Scientist: An isoleucine on a strand of this scabin-related ADP-ribosyltransferase from Morganellaceae offers a nanobody both its backbone and its side chain.

The target is: MAGGKGNKGEITYRGDTRGPDEIFNEGFKPRGTSTDLYKHTLDNQNPPSNFVSTSSSQGVAAEFGSEFYTSNGYVYAIKDRKGIGIDVNAALGRSSPHASEVEIAFPGGIKSDNILGVSPINEKGDFVGHTILNPKYYGN

The starting nanobody is: QVQLVESGGGLVQAGGSLRLSCAASGSNSFLYLEGWYRQAPGKQRELVAAILAFGDTLYADSVKGRFTLSRDNAKNTVYLQMNSLKPEDTAVYYCNVIGTYEYWGQGTQVTVSS

Predicted starting complex, target first:
Amino acid sequence: MAGGKGNKGEITYRGDTRGPDEIFNEGFKPRGTSTDLYKHTLDNQNPPSNFVSTSSSQGVAAEFGSEFYTSNGYVYAIKDRKGIGIDVNAALGRSSPHASEVEIAFPGGIKSDNILGVSPINEKGDFVGHTILNPKYYGN
Amino acid sequence: QVQLVESGGGLVQAGGSLRLSCAASGSNSFLYLEGWYRQAPGKQRELVAAILAFGDTLYADSVKGRFTLSRDNAKNTVYLQMNSLKPEDTAVYYCNVIGTYEYWGQGTQVTVSS
Repeated sequence: MAGGKGNKGEITYRGDTRGPDEIFNEGFKPRGTSTDLYKHTLDNQNPPSNFVSTSSSQGVAAEFGSEFYTSNGYVYAIKDRKGIGIDVNAALGRSSPHASEVEIAFPGGIKSDNILGVSPINEKGDFVGHTILNPKYYGN
Repeated sequence: QVQLVESGGGLVQAGGSLRLSCAASGSNSFLYLEGWYRQAPGKQRELVAAILAFGDTLYADSVKGRFTLSRDNAKNTVYLQMNSLKPEDTAVYYCNVIGTYEYWGQGTQVTVSS
């Protein structure tokens, strides 16, 4: 757990089908309270995980945001202001189950003022339309 | 990794023009945002203009039609052309680049005298 802590200020990406009307107001909430990172990577619902997943890769985020290329969705850009994100591959080592996801996991979720903006994507994972900047973001 | 070199600020009379430059050195990996913010004494920092990763360009309402943001890809440089300057444009102008990390320039003073 202590290993793999992310870098303060790093920008990561989260794909999600929920739109900015909800996410810019609520942020990304964890499902539960489990701090077991390995179990989170296998099944984030059982037990419900305290981590919210992001990726350092926009492409991975787009894959998740399009529900693996089956629907339209969104990619959110997140600033890890305090360096609290966990680099899952670094933390779990060579045994990380989904190394290609390049996951940065956020314990306790992601507050709305850490979300820079959102970019709509189509079912092919292509960025479409216009990026919307989050008015609650204070980017200094 | 990324260094920002700002230039072009200074003192100008109202109605005049200035062109700010922000040259980025280092990696040319994906950029989420390139642009300019400004801050006058006692005021909050505000967005002036930005180029976003997917081709959008945003302008603050107070500068639309007077300021133009452009990019020279070969020089990895962003320009802010500021025309019809007003005393209320007086501020420190900061280059802002967001990629893997967020970078800020040191700021350049623009002073518009009446």

How do they meet?

Colleague: That is target I11, numbering each chain sequentially rather than by antibody convention. CDR3 runs beside it, CDR1 covers neighboring strands and helical Q58, and CDR2 meets the target's F127–L133 loop. All structures and binding changes here are computed, not measured.

Scientist: What does Y101S do in CDR3?

Colleague: Predicted affinity decreases sharply. Binder Y101 lies against target N7, G9 and E10 and hydrogen-bonds to N7. The candidate cannot be placed reliably, plausibly because serine is too small to cover that stretch.

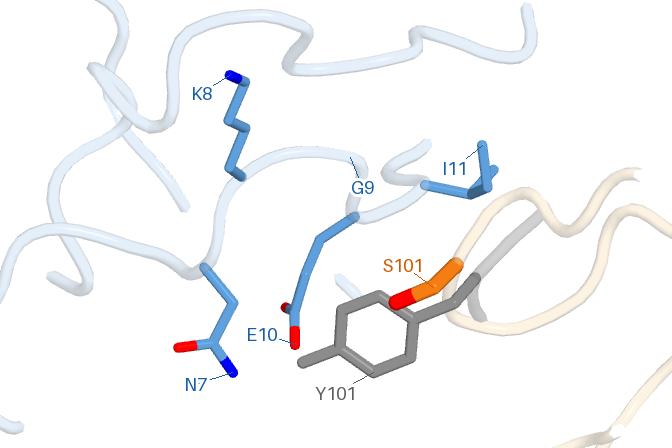
Y101S near target N7, G9 and E10, with the old side chain gray, the new orange and target residues blue. Here and below, any dashes link polar atoms that lie close in one sampled model; the text counts only contacts that most of the models share.

Scientist: And G99Y, in the same loop?

Colleague: It is a poorer predicted binder. Binder G99 only grazes target I11 and Y13, and the candidate's position is uncertain. A ring may disturb the loop's shape, but the contacts don't settle it.

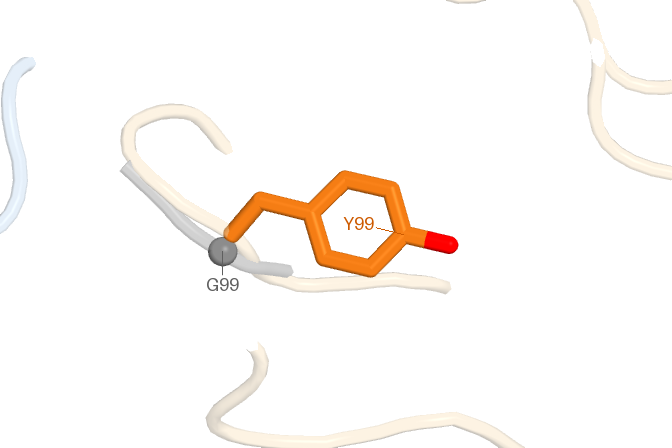
The binder's G99Y mutation in close-up.

Scientist: What about F30G in CDR1?

Colleague: The calculation favors it, making it the incumbent. The ring rests on target Q58, whereas glycine only brushes Q58 and Y13. However, the backbone of binder L31 gains a hydrogen bond to Q58, so removing bulk may let the loop settle closer.

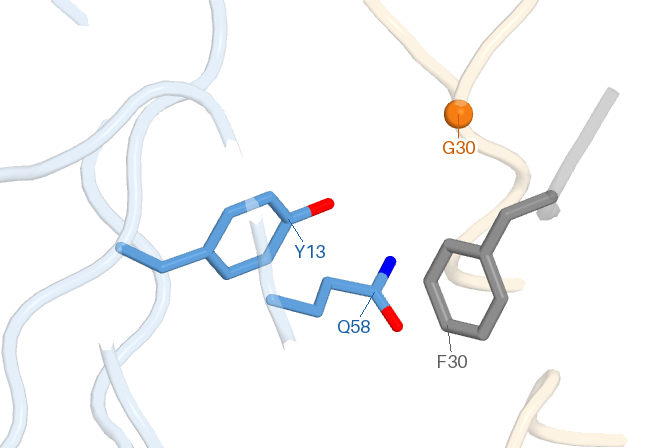
F30G beside target Y13 and Q58.

Scientist: How does D56Y/N96L/I98F fare, across CDR2 and CDR3?

Colleague: It brings a large predicted loss, with no dependable placement. Binder D56 hydrogen-bonds to target H130 and the T131 backbone, N96 skims Y138, and I98 nestles against I11 and L116. Lost polar bonds or crowding could be responsible, but no mutation is isolated.

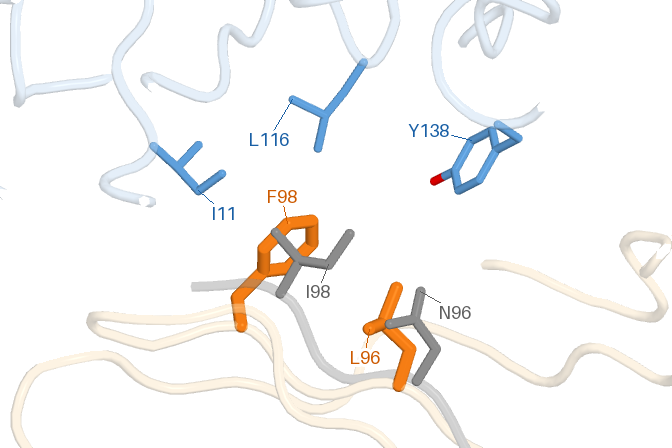
I98F and N96L laid onto the earlier pose, with target I11, L116 and Y138.

Scientist: And F54N in CDR2?

Colleague: It is strongly disfavored by the calculation. Binder F54 leans on target Q58, S119 and F127, and the candidate has no clear binding geometry. In this background, a small amide apparently cannot replace the ring's packing.

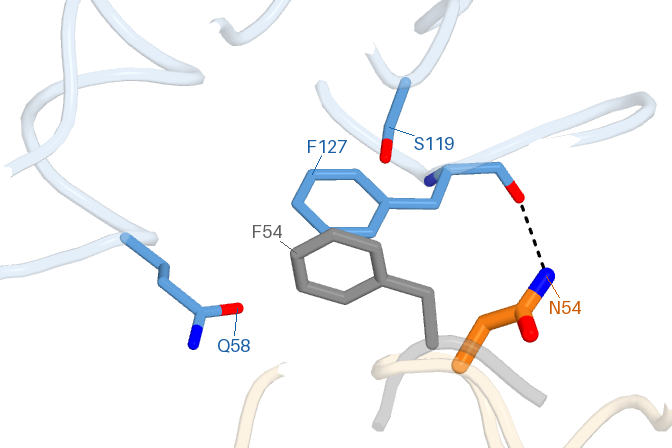
F54N with target Q58, S119 and F127.

Scientist: What happens with Y32N in CDR1?

Colleague: It is a much poorer predicted binder. Binder Y32 sits against target Y13 and A77. Asparagine probably leaves that nonpolar patch uncovered, though the modelled complex is too uncertain to show it.

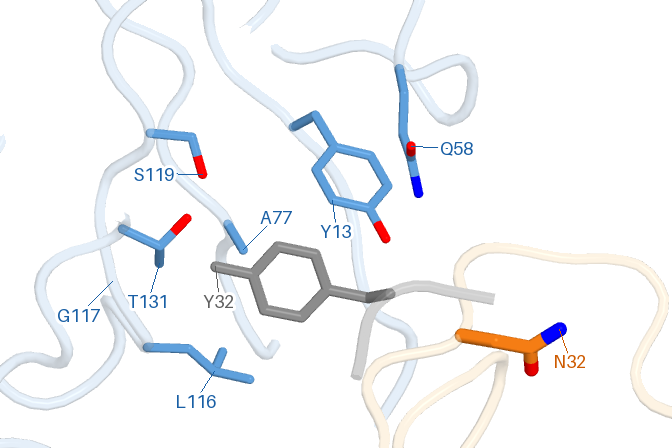
Y32N laid onto the earlier pose, near target Y13, A77 and L116.

Scientist: And Y32R/F54P/T100I, across all three loops?

Colleague: It underperforms badly in silico, finding no convincing fit. Both rings lose their packing, and proline may distort CDR2. Binder T100 pairs with target I11 through backbone atoms, which isoleucine could in principle still do. The individual effects can't be separated.

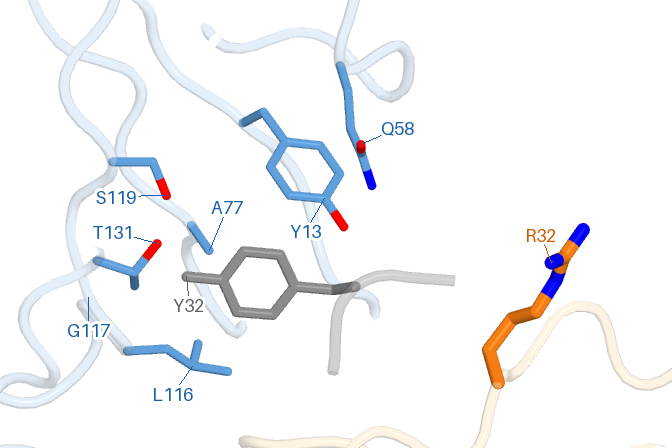
Y32R laid onto the earlier pose, near target Y13, A77 and L116.

Scientist: What about Y32W?

Colleague: Predicted affinity increases, and it joins F30G in the incumbent. Tryptophan keeps the contacts with target Y13 and A77 and extends to L116, G117 and L133. Its broader ring seems to fill this largely hydrophobic surface better.

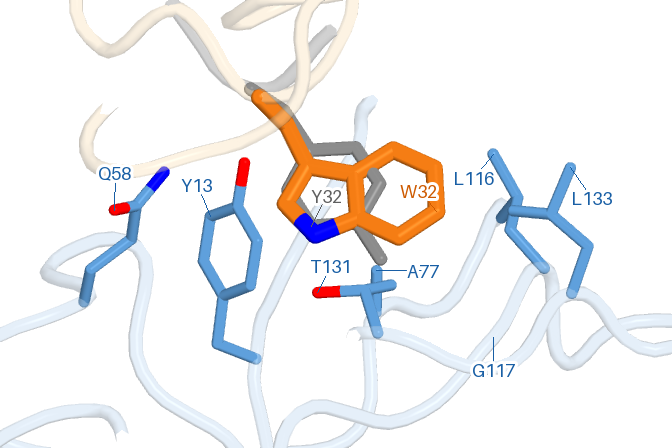
Y32W among target Y13, A77, L116, G117 and L133.

Scientist: How does D56M/N96T/G99D compare?

Colleague: Predicted affinity decreases steeply. The incumbent's contacts here are all light: binder D56 with target G129 through T131, N96 with Y138, and G99 with I11 and Y13. With the candidate's placement unresolved, they don't explain the loss.

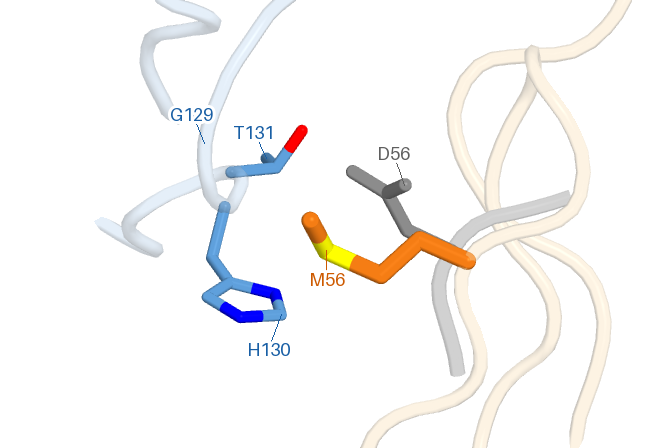
D56M laid onto the earlier pose, beside target G129, H130 and T131.

Scientist: And F54M?

Colleague: Predicted affinity is essentially unchanged, so the incumbent stays. Methionine rests against target F127 as phenylalanine does, suggesting this contact doesn't require an aromatic ring.

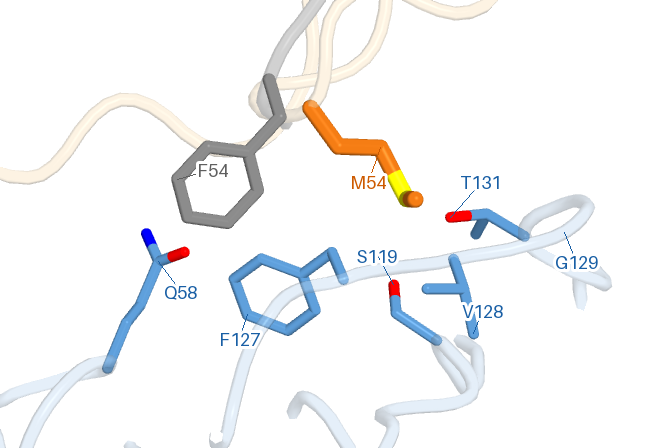
F54M near target S119, F127 and V128.

Scientist: What does W32F/F54L/Y101T do?

Colleague: It is a far poorer predicted binder, without a trustworthy orientation. Three binder side chains shrink: W32 over the patch around target A77, F54 on F127, and Y101 along N7, G9 and E10. Reduced coverage is a likely cause, though each mutation's share is unknown.

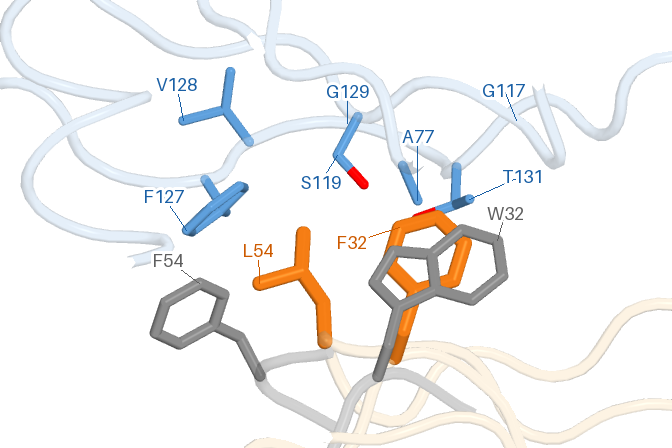
W32F and F54L with target A77, G117 and F127.

Scientist: And L52Y/N96S/Y101V?

Colleague: The calculation heavily disfavors it and leaves its position in doubt. In the incumbent, L52 touches target T131, N96 grazes Y138, and Y101 covers N7, G9 and E10. Losing that tyrosine would echo Y101S, but the other mutations may contribute.

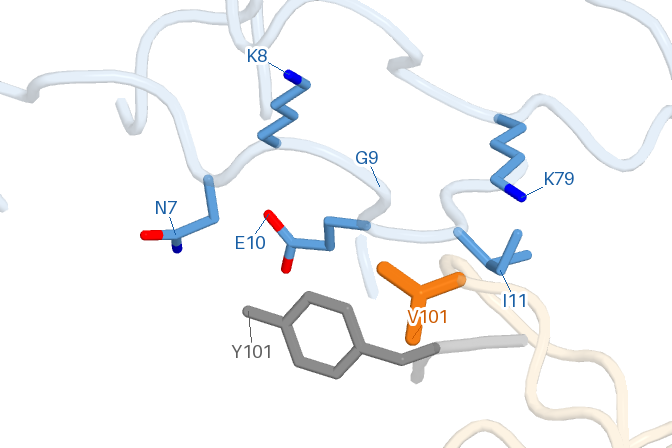
Y101V laid onto the earlier pose, near target N7, G9 and E10.

Scientist: What about F54N/G99K/E102D?

Colleague: That gives a large predicted loss. Binder N54 trades packing against target F127 for a hydrogen bond to the G129 backbone. K99 still brushes I11 and Y13, and D102 retains the K79 salt bridge and Y137 hydrogen bond. Binder W32 even gains a bond to S119 and contact with T131, so the contacts hardly explain the size of the drop.

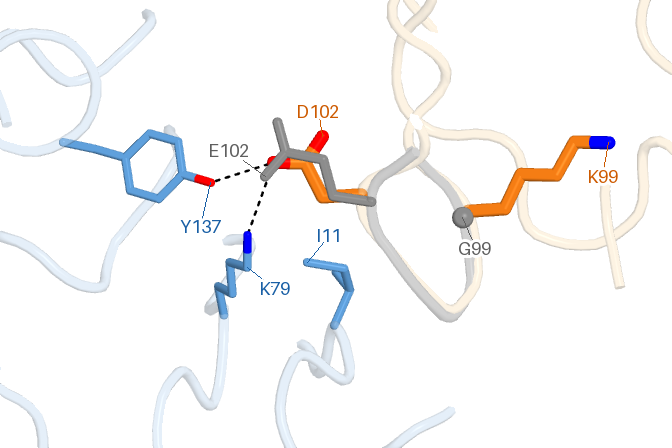
E102D and G99K with target I11, K79 and Y137.

Scientist: How does L52F/F54N/L58K fare, all in CDR2?

Colleague: It outperforms the incumbent in silico, and all three mutations carry forward. Binder F52 keeps target T131 and adds L133, while K58 gives up leucine's packing there, only skimming both. N54 now stays against F127 and hydrogen-bonds to S119 and T131. Given the earlier F54N candidates, asparagine's value seems to depend on its neighbors.

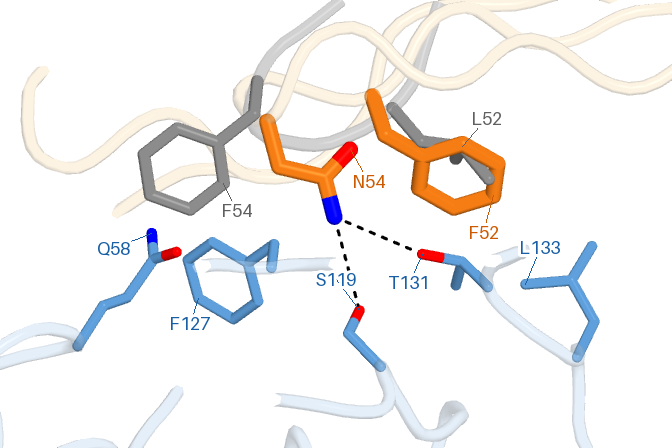
F54N and L52F with target S119, F127, T131 and L133.

Scientist: And L31I/G99S/E102D?

Colleague: Predicted affinity decreases. Binder I31 keeps the backbone bond to target Q58, S99 remains lightly against I11 and Y13, and D102 holds K79 and Y137. Elsewhere, binder G30 and W32 gain contacts with Q58, but N54 loses its S119 bond and D56 its H130 packing. Those CDR2 losses may matter, though the cause is unclear.

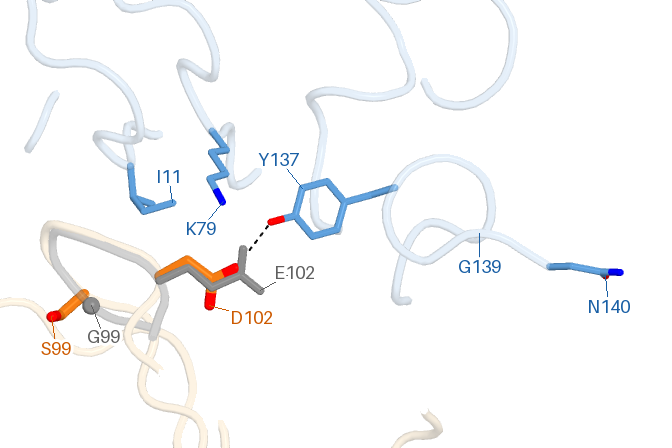
E102D and G99S near target I11, K79 and Y137.

Scientist: What does L33S/A53I/T100N do, with one mutation per loop?

Colleague: It yields a predicted gain and becomes the incumbent. Binder I53 reaches target Q58 and F127, where alanine makes no lasting contact. S33 drops a faint touch with L133, and N100 preserves the backbone pairing with I11. Binder G30 gains a backbone bond to Q58, W32 bonds to S119, and N54 switches from S119 to the V128 backbone. Isoleucine's added packing is a plausible contributor, but it isn't tested alone.

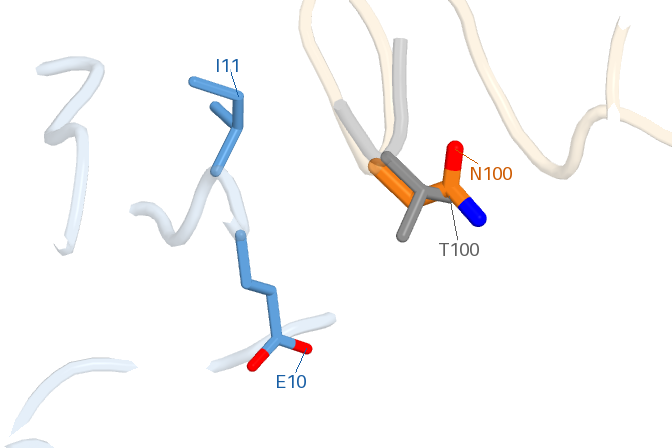
T100N beside target E10 and I11.

Scientist: Which design comes out best overall?

Colleague: That incumbent, F30G/Y32W/L33S/L52F/A53I/F54N/L58K/T100N. It is a far better predicted binder than the start, with a confidently modelled interface.

Its sequence is: QVQLVESGGGLVQAGGSLRLSCAASGSNSGLWSEGWYRQAPGKQRELVAAIFINGDTKYADSVKGRFTLSRDNAKNTVYLQMNSLKPEDTAVYYCNVIGNYEYWGQGTQVTVSS

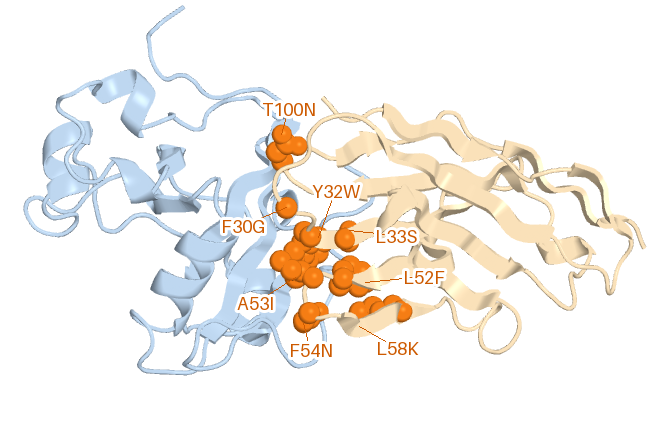
The final complex, with the target pale blue, the binder pale orange and side chains that differ from the start as orange spheres.

Scientist: So what does this target want from a binder?

Colleague: In CDR1, the predictions favor a broad aromatic at position 32, with tryptophan covering target Y13, A77, L116 and L133, and glycine at 30, where backbone can meet Q58.

In CDR2, they favor a combination: hydrophobic F52 against target T131 and L133, I53 against Q58 and F127, and N54 touching F127 while hydrogen-bonding nearby. Binder D56 and K58 bond to the T131 backbone.

In CDR3, the favored design keeps hydrophobic I98 on target I11 and L116, backbone bonds from 99 and 100 to Y13 and I11, aromatic Y101 over N7, G9 and E10, and acidic E102 facing K79 and Y137. Framework Y37 adds a bond to target Y138.

The predictions argue against small polar replacements at binder 32 or 101, and against asparagine at 54 without suitable neighbors. Every candidate replacing D56, N96 or G99, or shortening E102, also underperforms in silico, though among those only G99Y is tested alone.